# Reading a Binder Against a DUF2958 Domain-Containing Protein

The target is a DUF2958 domain-containing protein from a Thermoanaerobaculia bacterium.

Target sequence: MNEPTATTPRHLEQLLPLLRRYVPATQLRFLWSLATDSEEAEAFANQLRELATTIDAMPLTYQGDRIARLHYFAPSADWWITELDAGDGTASHPRLEPQHQAFGLSRLFDDPELGYISLPELLRTPGVEIDLYWSPKSVEDLRARCAR

Starting binder sequence: QEKSLIEQVVEILKGASPDIAEEIREALKDIKDPKAIIFTAVQLFRSKSQFSNNKEKYEKALVSLMSLFDKVQ

Predicted starting complex, target first:
């Protein structure tokens, strides 16, 4: 039974609209099956809740602290995300497609560059997955690690 | 002798990085679902190897894990 208090954990179904915007579709389908239909379902469900909590707590554009709290990887690329652009409700243009962007450090060809990242383009990148075991790191630390 | 799935995964990963393989062994020790074992191993390995200079060895390990994943599905 769900308690009526504010501390009740979210049901997985309530997370899906958020997760679809930030998790590659193939990865999400597989994680969802593990969270609902495996012997470790509760552990994967908690992992999805933790991911959703991290996404919800991300700094918005211009409010970041230069700490990458999300990481995406593909076979030859990495994206480390410091800020999300949730679209300003006062300036969201109803007749334009919503901009769905992030800000962070991209390493596509061994030269990491800080900049805006299109989430729809990122999520369509072949082989891309969100890193489920990411520990936050600063942009400075990431640049140093990329330089070896 | 037939090795457990966790042992098969760890053996594949040792070819790329013995240290990462042992970290992943510890993370997998209580997981029972075969697909969850391989999925978790792939995710952890990609996360832990992101700054490695030895990309060819690491890609071979990932290909081997994905082949194993197809067998247990």
């Amino acid at each position: 039974m769900n308690e009526p208090t504010a501390t009740t954990p979210r049901h997985l179904e309530q997370l899906l609209p958020l997760l679809r915007r930030y998790v590659p579709a193939t990865q999400l389908r597989f994680l969802w099956s593990l969270a609902t239909d495996s012997e470790e379902a509760e552990a994967f469900a908690n992992q999805l809740r933790e991911l959703a909590t991290t996404i919800d707590a991300m700094p918005l554009t211009y409010q970041g602290d230069r700490i990458a709290r999300l990481h995406y990887f593909a076979p030859s690329a990495d994206w480390w995300i410091t800020e999300l652009d949730a679209g300003d409700g006062t300036a969201s243009h109803p007749r334009l497609e919503p901009q769905h962007q992030a800000f962070g450090l991209s390493r596509l060809f061994d030269d990491p560059e800080l900049g805006y990242i299109s989430l729809p383009e990122l999520l369509r990148t072949p082989g891309v997955e969100i890193d489920l075991y990411w520990s936050p790191k600063s942009v400075e630390d990431l640049r140093a690690r990329c330089a070896r | 002798q037939e090795k457990s799935l966790i042992e098969q995964v760890v053996e594949i990963l040792k070819g790329a990085s013995p240290d990462i393989a042992e970290e992943i062994r510890e993370a997998l020790k209580d997981i029972k679902d075969p697909k969850a074992i391989i999925f978790t191993a792939v995710q952890l390995f990609r996360s832990k190897s992101q700054f490695s200079n030895n990309k060819e060895k690491y890609e071979k390990a990932l290909v081997s894990l994905m082949s194993l994943f197809d067998k247990v599905q």

The structures and the effects on binding given here are all computed, not measured: plausible predictions from a structural model that no experiment has checked.

## 1. Positions 39 and 43

Problem: If we introduce phenylalanine 39 to asparagine together with glutamine 43 to arginine, both in the binder's helix 3, should we expect the binder to improve?

Solution: No, expect a large decline. In the starting design, the binder's Phe39 nestles among the target's Phe30, Leu31, Leu34, Phe44 and Leu132. Its Gln43 hydrogen-bonds to target Glu129 and to the backbone of Leu132, and also rests on Leu132 and Tyr133. In the mutant, the model settles on no reliable placement for either new side chain. Asparagine is small and polar, so it is probably a poor replacement for an aromatic ring in such oily surroundings. The two substitutions come together, however, so the blame cannot be divided. The starting design remains the working design.

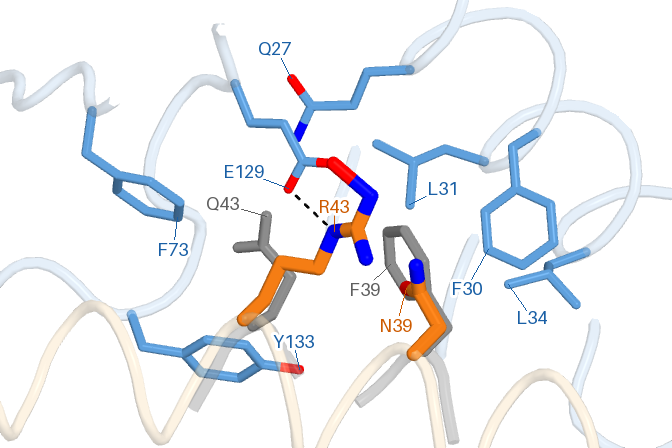
Close-up of phenylalanine 39 to asparagine and glutamine 43 to arginine, with the old side chains in gray, the new ones in orange, and the target's Gln27, Phe30, Leu31, Leu34, Phe73, Glu129 and Tyr133 in blue. Throughout, dashed lines are the polar contacts of just the one model drawn; the description keeps to bonds found in a majority of the models.

## 2. Position 39 alone

Problem: Does phenylalanine 39 to tyrosine reduce binding to the target?

Solution: No, it is predicted to increase it, and plainly. Tyr39 still lies against the target's Phe30 and Leu31, and it adds hydrogen bonds to target Gln27 and Glu129. There is a price: the contacts with Leu34, Phe44 and Leu132 go, and the binder's Arg46 gives up its salt bridge with Glu129 and its hydrogen bond to the backbone of Phe73. The likely advantage is that tyrosine keeps the aromatic ring while adding a hydroxyl group, which suits a site where oily and polar target residues meet. This mutant becomes the working design.

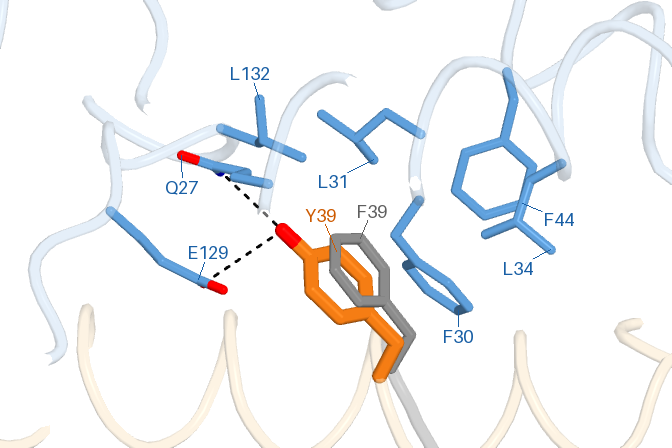
Close-up of phenylalanine 39 to tyrosine, with the target's Gln27, Phe30, Leu31, Leu34, Phe44, Glu129 and Leu132.

## 3. Positions 51 and 69

Problem: Claim: the mutant with phenylalanine 51 to aspartate, in the loop after helix 3, and phenylalanine 69 to tyrosine, in helix 4, is a better binder than the working design. Agree or disagree?

Solution: Disagree; it is predicted to bind far worse. Phe51 sits against the target's Trp80, Leu142, Arg145 and Cys146, whereas Asp51 keeps no lasting contact with the target. Phe69 leans on target Phe30, and Tyr69 only grazes it. Elsewhere, Tyr39 loses its hydrogen bond to Glu129, and Gln50 loses its own to Trp80. A short, charged aspartate probably cannot replace a large aromatic side chain at position 51, but the pairing leaves each substitution's share unknown. The working design is unchanged.

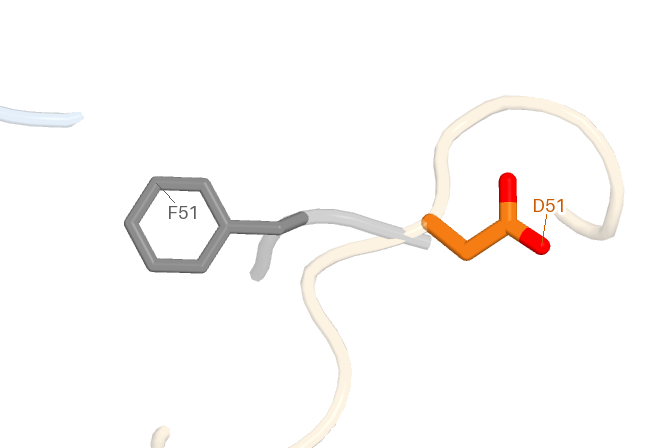
Close-up of phenylalanine 51 to aspartate, the old binder laid onto the new pose, with no target residue close enough to be drawn.

## 4. Positions 31 and 47

Problem: If we introduce isoleucine 31 to methionine, in the loop before helix 3, and serine 47 to asparagine, near that helix's far end, should we expect the binder to improve?

Solution: Yes, a plain improvement is expected. Ile31 touches target Glu40; Met31 does too, and also reaches Phe44. Ser47 hydrogen-bonds to target Asp131. Asn47 keeps that bond, adds another to the backbone of Tyr133, and lies against both residues. The binder's Gln43 also gains contact with Phe73. Both new side chains are larger than the old ones, which may be how they touch more of the target. Which substitution matters more cannot be told from this mutant. Both are carried forward in the new working design.

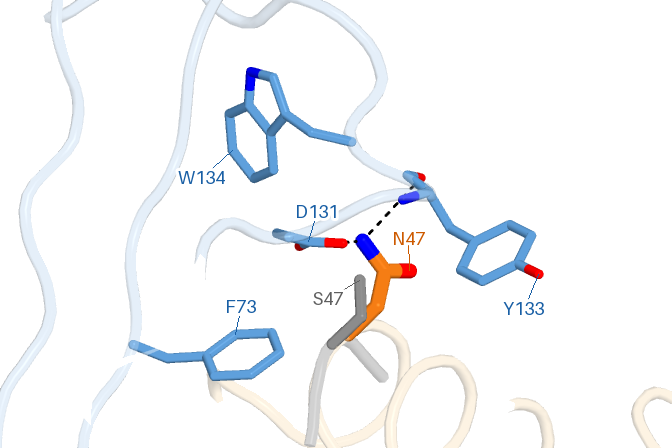
Close-up of serine 47 to asparagine, with the target's Phe73, Asp131, Tyr133 and Trp134.

## 5. Position 36

Problem: Does alanine 36 to lysine, early in helix 3, reduce binding to the target?

Solution: Yes, it is predicted to reduce it greatly. Ala36 is a small side chain resting on the target's Leu34 and Phe44. Lys36 keeps Phe44 but exchanges Leu34 for Glu40. The neighboring loop loosens too: Met31 leaves Glu40, Lys32 leaves Glu39, and Asp33 leaves Ser38. A long, charged side chain is probably a poor fit where a small, uncharged one had been resting on oily residues. Its positive charge lies near the negative Glu40, yet the model shows no salt bridge. The working design keeps Ala36.

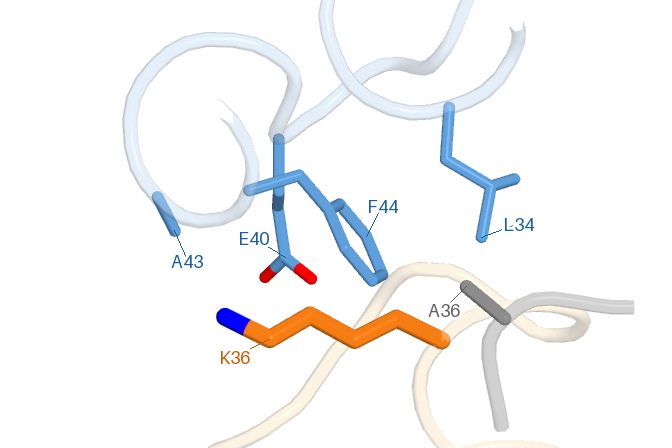
Close-up of alanine 36 to lysine, with the target's Leu34, Glu40, Ala43 and Phe44.

## 6. Position 35

Problem: Claim: the mutant with lysine 35 to arginine, at the start of helix 3, is a better binder than the working design. Agree or disagree?

Solution: Disagree; it is predicted to be about equal. Lys35 lies along target Phe30. Arg35 does the same, reaches Leu34 as well, and forms hydrogen bonds to Ser33 and to the backbone of Asp37. On paper that is a richer set of contacts, and nothing in it explains why the prediction fails to rise. The lesson is a useful caution: extra contacts do not guarantee a better binder. Lysine and arginine share a positive charge, so the exchange is a mild one. The working design keeps Lys35.

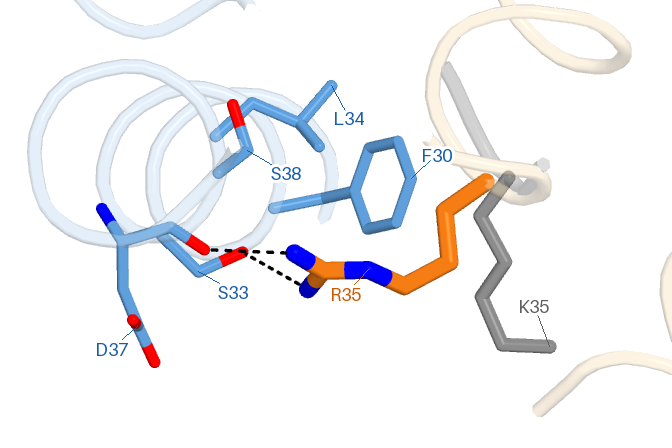
Close-up of lysine 35 to arginine, with the target's Phe30, Ser33, Leu34, Asp37 and Ser38.

## 7. Position 47

Problem: If we introduce asparagine 47 to arginine, should we expect the binder to improve?

Solution: No, expect a large decline. Arg47 still lies against the target's Asp131 and Tyr133 and still hydrogen-bonds to the backbone of Tyr133. What disappears is the hydrogen bond to Asp131, and no salt bridge takes its place. Further away, Met31 loses Phe44, Tyr39 loses its hydrogen bond to Glu129, and Gln50 no longer rests on His71. Arg46 does regain a salt bridge with Glu129. Losing the Asp131 hydrogen bond is probably part of the cost, with the bulk of arginine perhaps disturbing its surroundings. Asn47 stays in the working design.

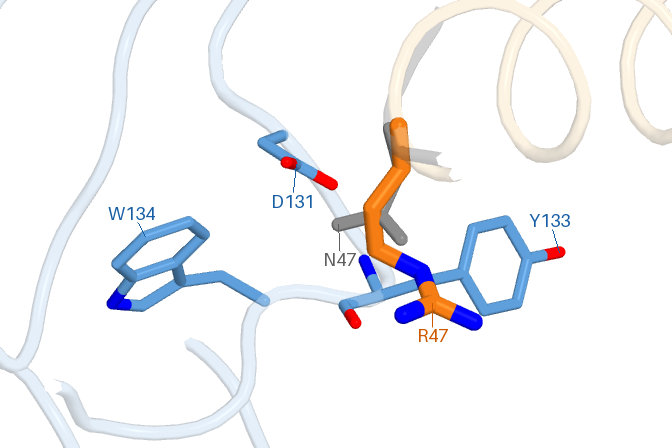
Close-up of asparagine 47 to arginine, with the target's Asp131, Tyr133 and Trp134.

## 8. Positions 39 and 46

Problem: Does tyrosine 39 to lysine, combined with arginine 46 to isoleucine, both in helix 3, reduce binding to the target?

Solution: Yes, it is predicted to reduce it greatly. Lys39 forms a salt bridge with target Glu129 and still touches Phe30, but the hydrogen bond to Gln27 and the contact with Leu31 are gone. Ile46 rests on Phe73, just as Arg46 does. Asn47 also loses its hydrogen bond to the backbone of Tyr133, and Gln50 its contact with His71. A salt bridge probably does not repay the loss of tyrosine's aromatic ring, although the second substitution may contribute to the decline. The working design stands.

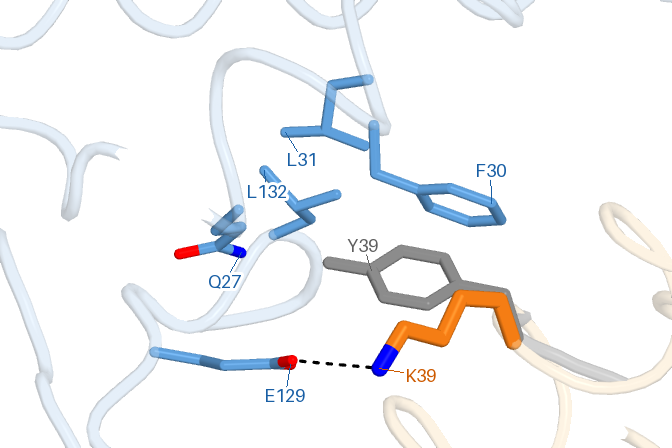
Close-up of tyrosine 39 to lysine, with the target's Gln27, Phe30, Leu31, Glu129 and Leu132.

## 9. Positions 36 and 53

Problem: Claim: the mutant with alanine 36 to aspartate, in helix 3, and asparagine 53 to valine, in the loop after it, is a better binder than the working design. Agree or disagree?

Solution: Disagree; it is predicted to bind worse. Asp36 hydrogen-bonds to target Ser38 and to the backbone of Glu40, and it touches Glu40 and Phe44. It loses Leu34, however, and places a negative charge near that of Glu40. Residue 53 makes only a glancing contact with target Arg148, before and after. Met31 also loses Phe44, and Lys35 loses Phe30. Repulsion between the two acids is a likely cost, but Lys36 fared badly with the opposite charge, so any charge here may be unwelcome. The working design is kept.

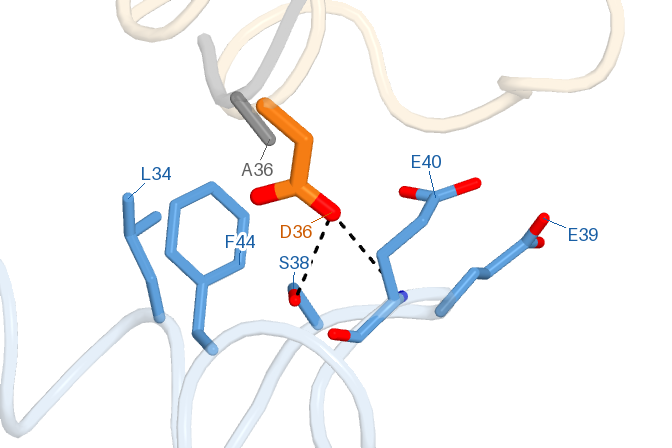
Close-up of alanine 36 to aspartate, with the target's Leu34, Ser38, Glu39, Glu40 and Phe44.

## 10. Positions 36 and 59

Problem: If we introduce alanine 36 to arginine, in helix 3, and glutamate 59 to tyrosine, in helix 4, should we expect the binder to improve?

Solution: No, expect a decline. Arg36 does form a salt bridge with target Glu40, and it lies against Glu40, Ala43 and Phe44. Even so, Ala36's contact with Leu34 is lost, Met31 separates from both Glu40 and Phe44, and Asp33 leaves Ser38. Glu59 had only a faint contact with target Pro75, and Tyr59 has none that lasts. The likely reading is that a large, charged side chain at position 36 displaces its neighbors, and the salt bridge does not pay for that. Tyr59 could still play some part. The working design is unchanged.

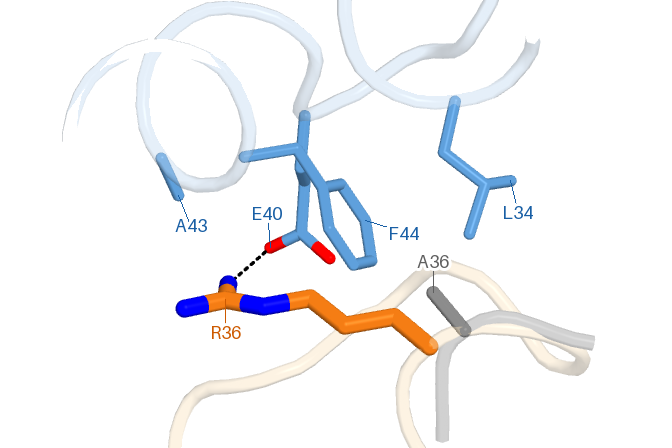
Close-up of alanine 36 to arginine, with the target's Leu34, Glu40, Ala43 and Phe44.

## 11. Position 31

Problem: Does methionine 31 to aspartate, in the loop before helix 3, reduce binding to the target?

Solution: Yes, it is predicted to reduce it greatly. Met31 touches the target's Glu40 and Phe44. Asp31 stays beside Glu40, now with one negative charge facing another, and no longer reaches Phe44. Tyr39 also loses its hydrogen bond to Glu129. Repulsion from Glu40 probably accounts for much of the harm, since aspartate also lacks the oily character that suits Phe44. Met31 remains in the working design.

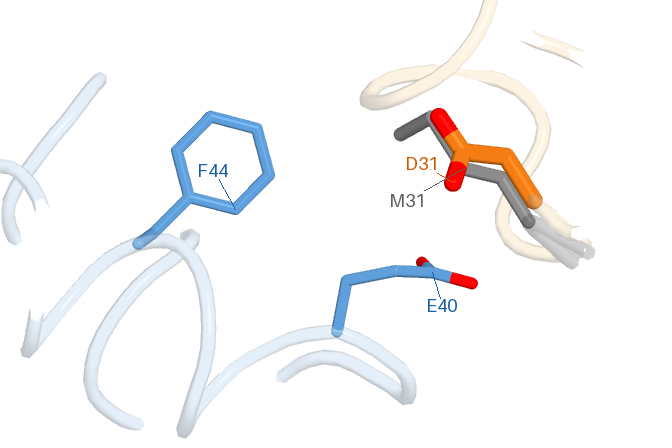
Close-up of methionine 31 to aspartate, with the target's Glu40 and Phe44.

## 12. Positions 40 and 69

Problem: Claim: the mutant with threonine 40 to tyrosine, in helix 3, and phenylalanine 69 to leucine, in helix 4, is a better binder than the working design. Agree or disagree?

Solution: Disagree; it is predicted to bind worse. Yet the direct contacts look untouched: residue 40 rests on target Tyr133 before and after, and residue 69 on Phe30. The changes lie elsewhere. Met31 loses Phe44, Ala36 exchanges Leu34 for Glu40, and Tyr39 gains Leu34 but loses its hydrogen bond to Glu129. Perhaps the bulkier Tyr40 shifts its neighbors, but the contacts do not settle the matter or separate the two substitutions. The working design keeps Thr40 and Phe69.

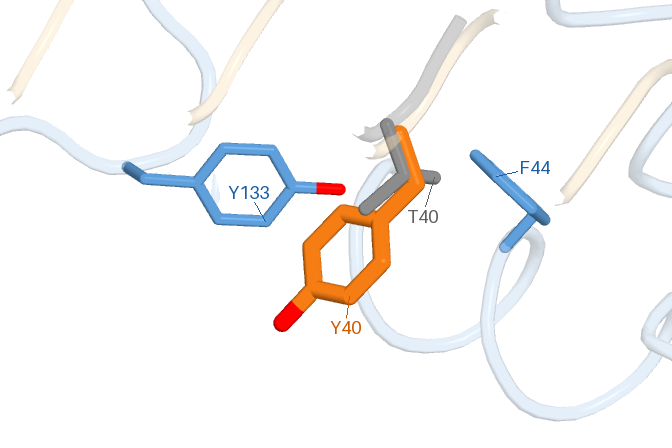
Close-up of threonine 40 to tyrosine, with the target's Phe44 and Tyr133.

## 13. Position 43

Problem: If we introduce glutamine 43 to lysine, in the middle of helix 3, should we expect the binder to improve?

Solution: No, expect a large decline. Gln43 hydrogen-bonds to target Glu129 and to the backbone of Ile130 and Leu132, while resting on Phe73, Leu132 and Tyr133. Lys43 has a salt bridge with Glu129 and touches Tyr133, but the backbone hydrogen bonds vanish, as do the contacts with Phe73 and Leu132. Tyr39 also loses its contacts with Glu129, and Gln50 its hydrogen bond to His71. Glutamine's uncharged amide can both donate and accept hydrogen bonds, which probably suits this mixed site better than a positive charge. Gln43 stays in the working design.

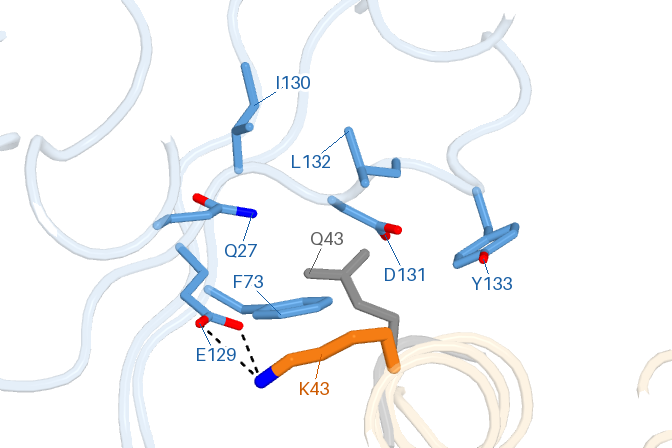
Close-up of glutamine 43 to lysine, with the target's Gln27, Phe73, Glu129, Ile130, Asp131, Leu132 and Tyr133.

## 14. Position 46

Problem: Does arginine 46 to valine, in helix 3, reduce binding to the target?

Solution: Yes, it is predicted to reduce it. Arg46 rests on target Phe73, and Val46 does the same, so the direct contact gives no explanation. Met31 loses Phe44, and Gln50 loses its contact with His71. Valine is shorter and uncharged, and the loss of a positive charge near acidic Glu129 may matter, though the working design shows no salt bridge there. Arg46 is retained.

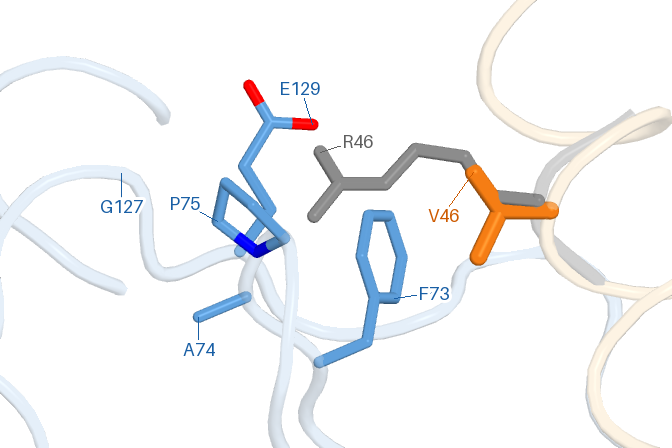
Close-up of arginine 46 to valine, with the target's Phe73, Ala74, Pro75, Gly127 and Glu129.

## 15. Positions 7 and 40

Problem: Claim: the mutant with glutamate 7 to aspartate, in helix 1, and threonine 40 to arginine, in helix 3, is a better binder than the working design. Agree or disagree?

Solution: Disagree; it is predicted to be about equal. Residue 7 has no lasting contact with the target in either form. Arg40 continues to rest on target Tyr133 and adds a hydrogen bond to it, while Met31 loses Phe44. The gain and the loss may offset each other. Position 40 appears to tolerate a long, polar side chain without rewarding it. The working design is unchanged.

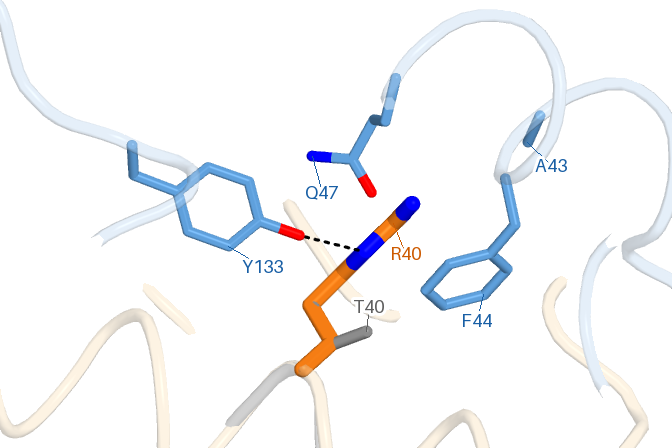
Close-up of threonine 40 to arginine, with the target's Ala43, Phe44, Gln47 and Tyr133.

## 16. Positions 47 and 55

Problem: If we introduce asparagine 47 to valine, in helix 3, and lysine 55 to arginine, in helix 4, should we expect the binder to improve?

Solution: No, expect a large decline. Asn47's hydrogen bonds to Asp131 and to the backbone of Tyr133 both disappear, leaving Val47 with only slight contact with the target's Phe73, Asp131 and Tyr133. Arg55 comes near target Arg107, like charge beside like. Tyr39 also loses its hydrogen bond to Glu129. Valine's side chain cannot form hydrogen bonds, a likely source of trouble, though Arg55 may add to it. The working design keeps Asn47 and Lys55.

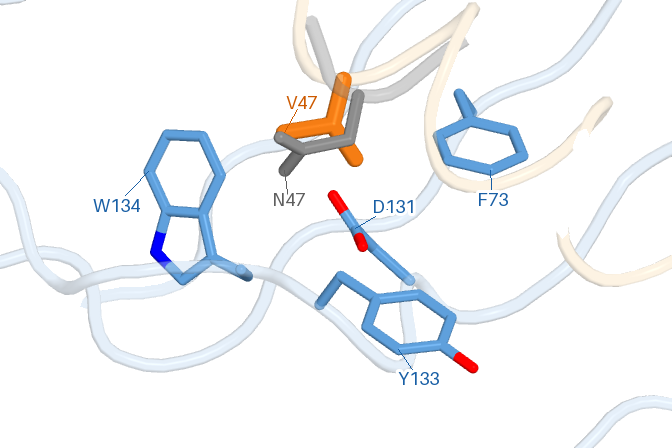
Close-up of asparagine 47 to valine, with the target's Phe73, Asp131, Tyr133 and Trp134.

## 17. Position 50

Problem: Does glutamine 50 to methionine, in the loop after helix 3, reduce binding to the target?

Solution: No, predicted binding holds. Gln50 hydrogen-bonds to the target's His71 and Trp80 and rests on His71 and Trp134. Met50 gives up those side-chain hydrogen bonds but lies against His71, Trp80 and Trp134, and its backbone keeps the hydrogen bond to Arg107. Oily contact with the aromatic residues probably compensates for the lost polar bonds. Met31 loses Phe44 here too, so that loss alone need not mean a decline. With no gain to carry forward, Gln50 stays.

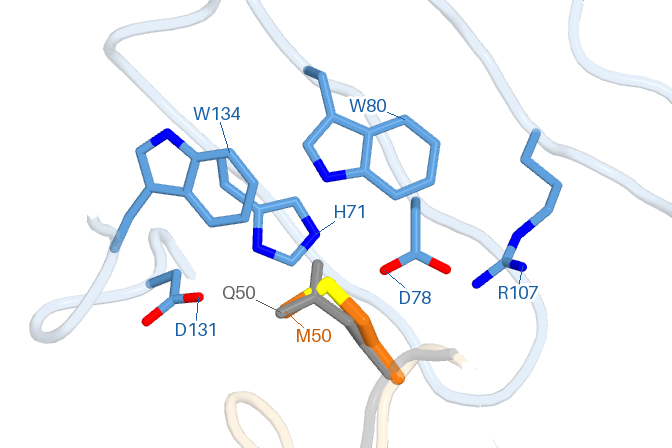
Close-up of glutamine 50 to methionine, with the target's His71, Asp78, Trp80, Arg107, Asp131 and Trp134.

## The final design

The overall best is the working design formed by phenylalanine 39 to tyrosine, followed by isoleucine 31 to methionine with serine 47 to asparagine. It is predicted to bind far better than the starting design.

Final binder sequence: QEKSLIEQVVEILKGASPDIAEEIREALKDMKDPKAIIYTAVQLFRNKSQFSNNKEKYEKALVSLMSLFDKVQ

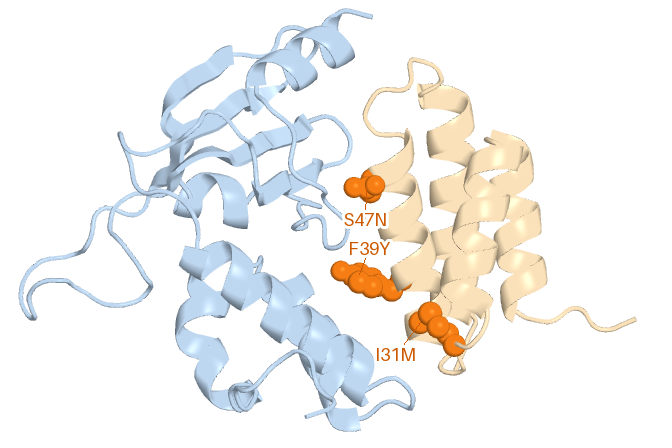
The whole final complex, target in pale blue and binder in pale orange, with the side chains that differ from the start shown as orange spheres.

## What this target wants from a binder

The predictions favor a binder whose helix 3 and flanking loops carry most of the interface. At position 39 they favor tyrosine: an aromatic ring for the target's Phe30 and Leu31, with a polar group for Gln27 and Glu129. At position 43 they favor glutamine, whose hydrogen bonds a lysine does not reproduce. At position 47 they favor asparagine, bonded to Asp131 and the backbone of Tyr133.

Position 36 seems to want a small, uncharged side chain. Lysine fails there alone, while aspartate and arginine fail in company. Position 31 favors methionine over aspartate, which sits badly beside Glu40. Large aromatic side chains at 51 and 69 look worth keeping, though both were tested only in pairs. Arginine is favored over valine at 46, for reasons the contacts leave open.

Positions 35 and 50 look more forgiving, and 40 accepts arginine, though the mutant with tyrosine there declines. Above all, the predictions advise against buying a salt bridge with Glu129 or Glu40 at the expense of a well-fitted neutral side chain: the mutants that do so at 36, 39 and 43 all decline.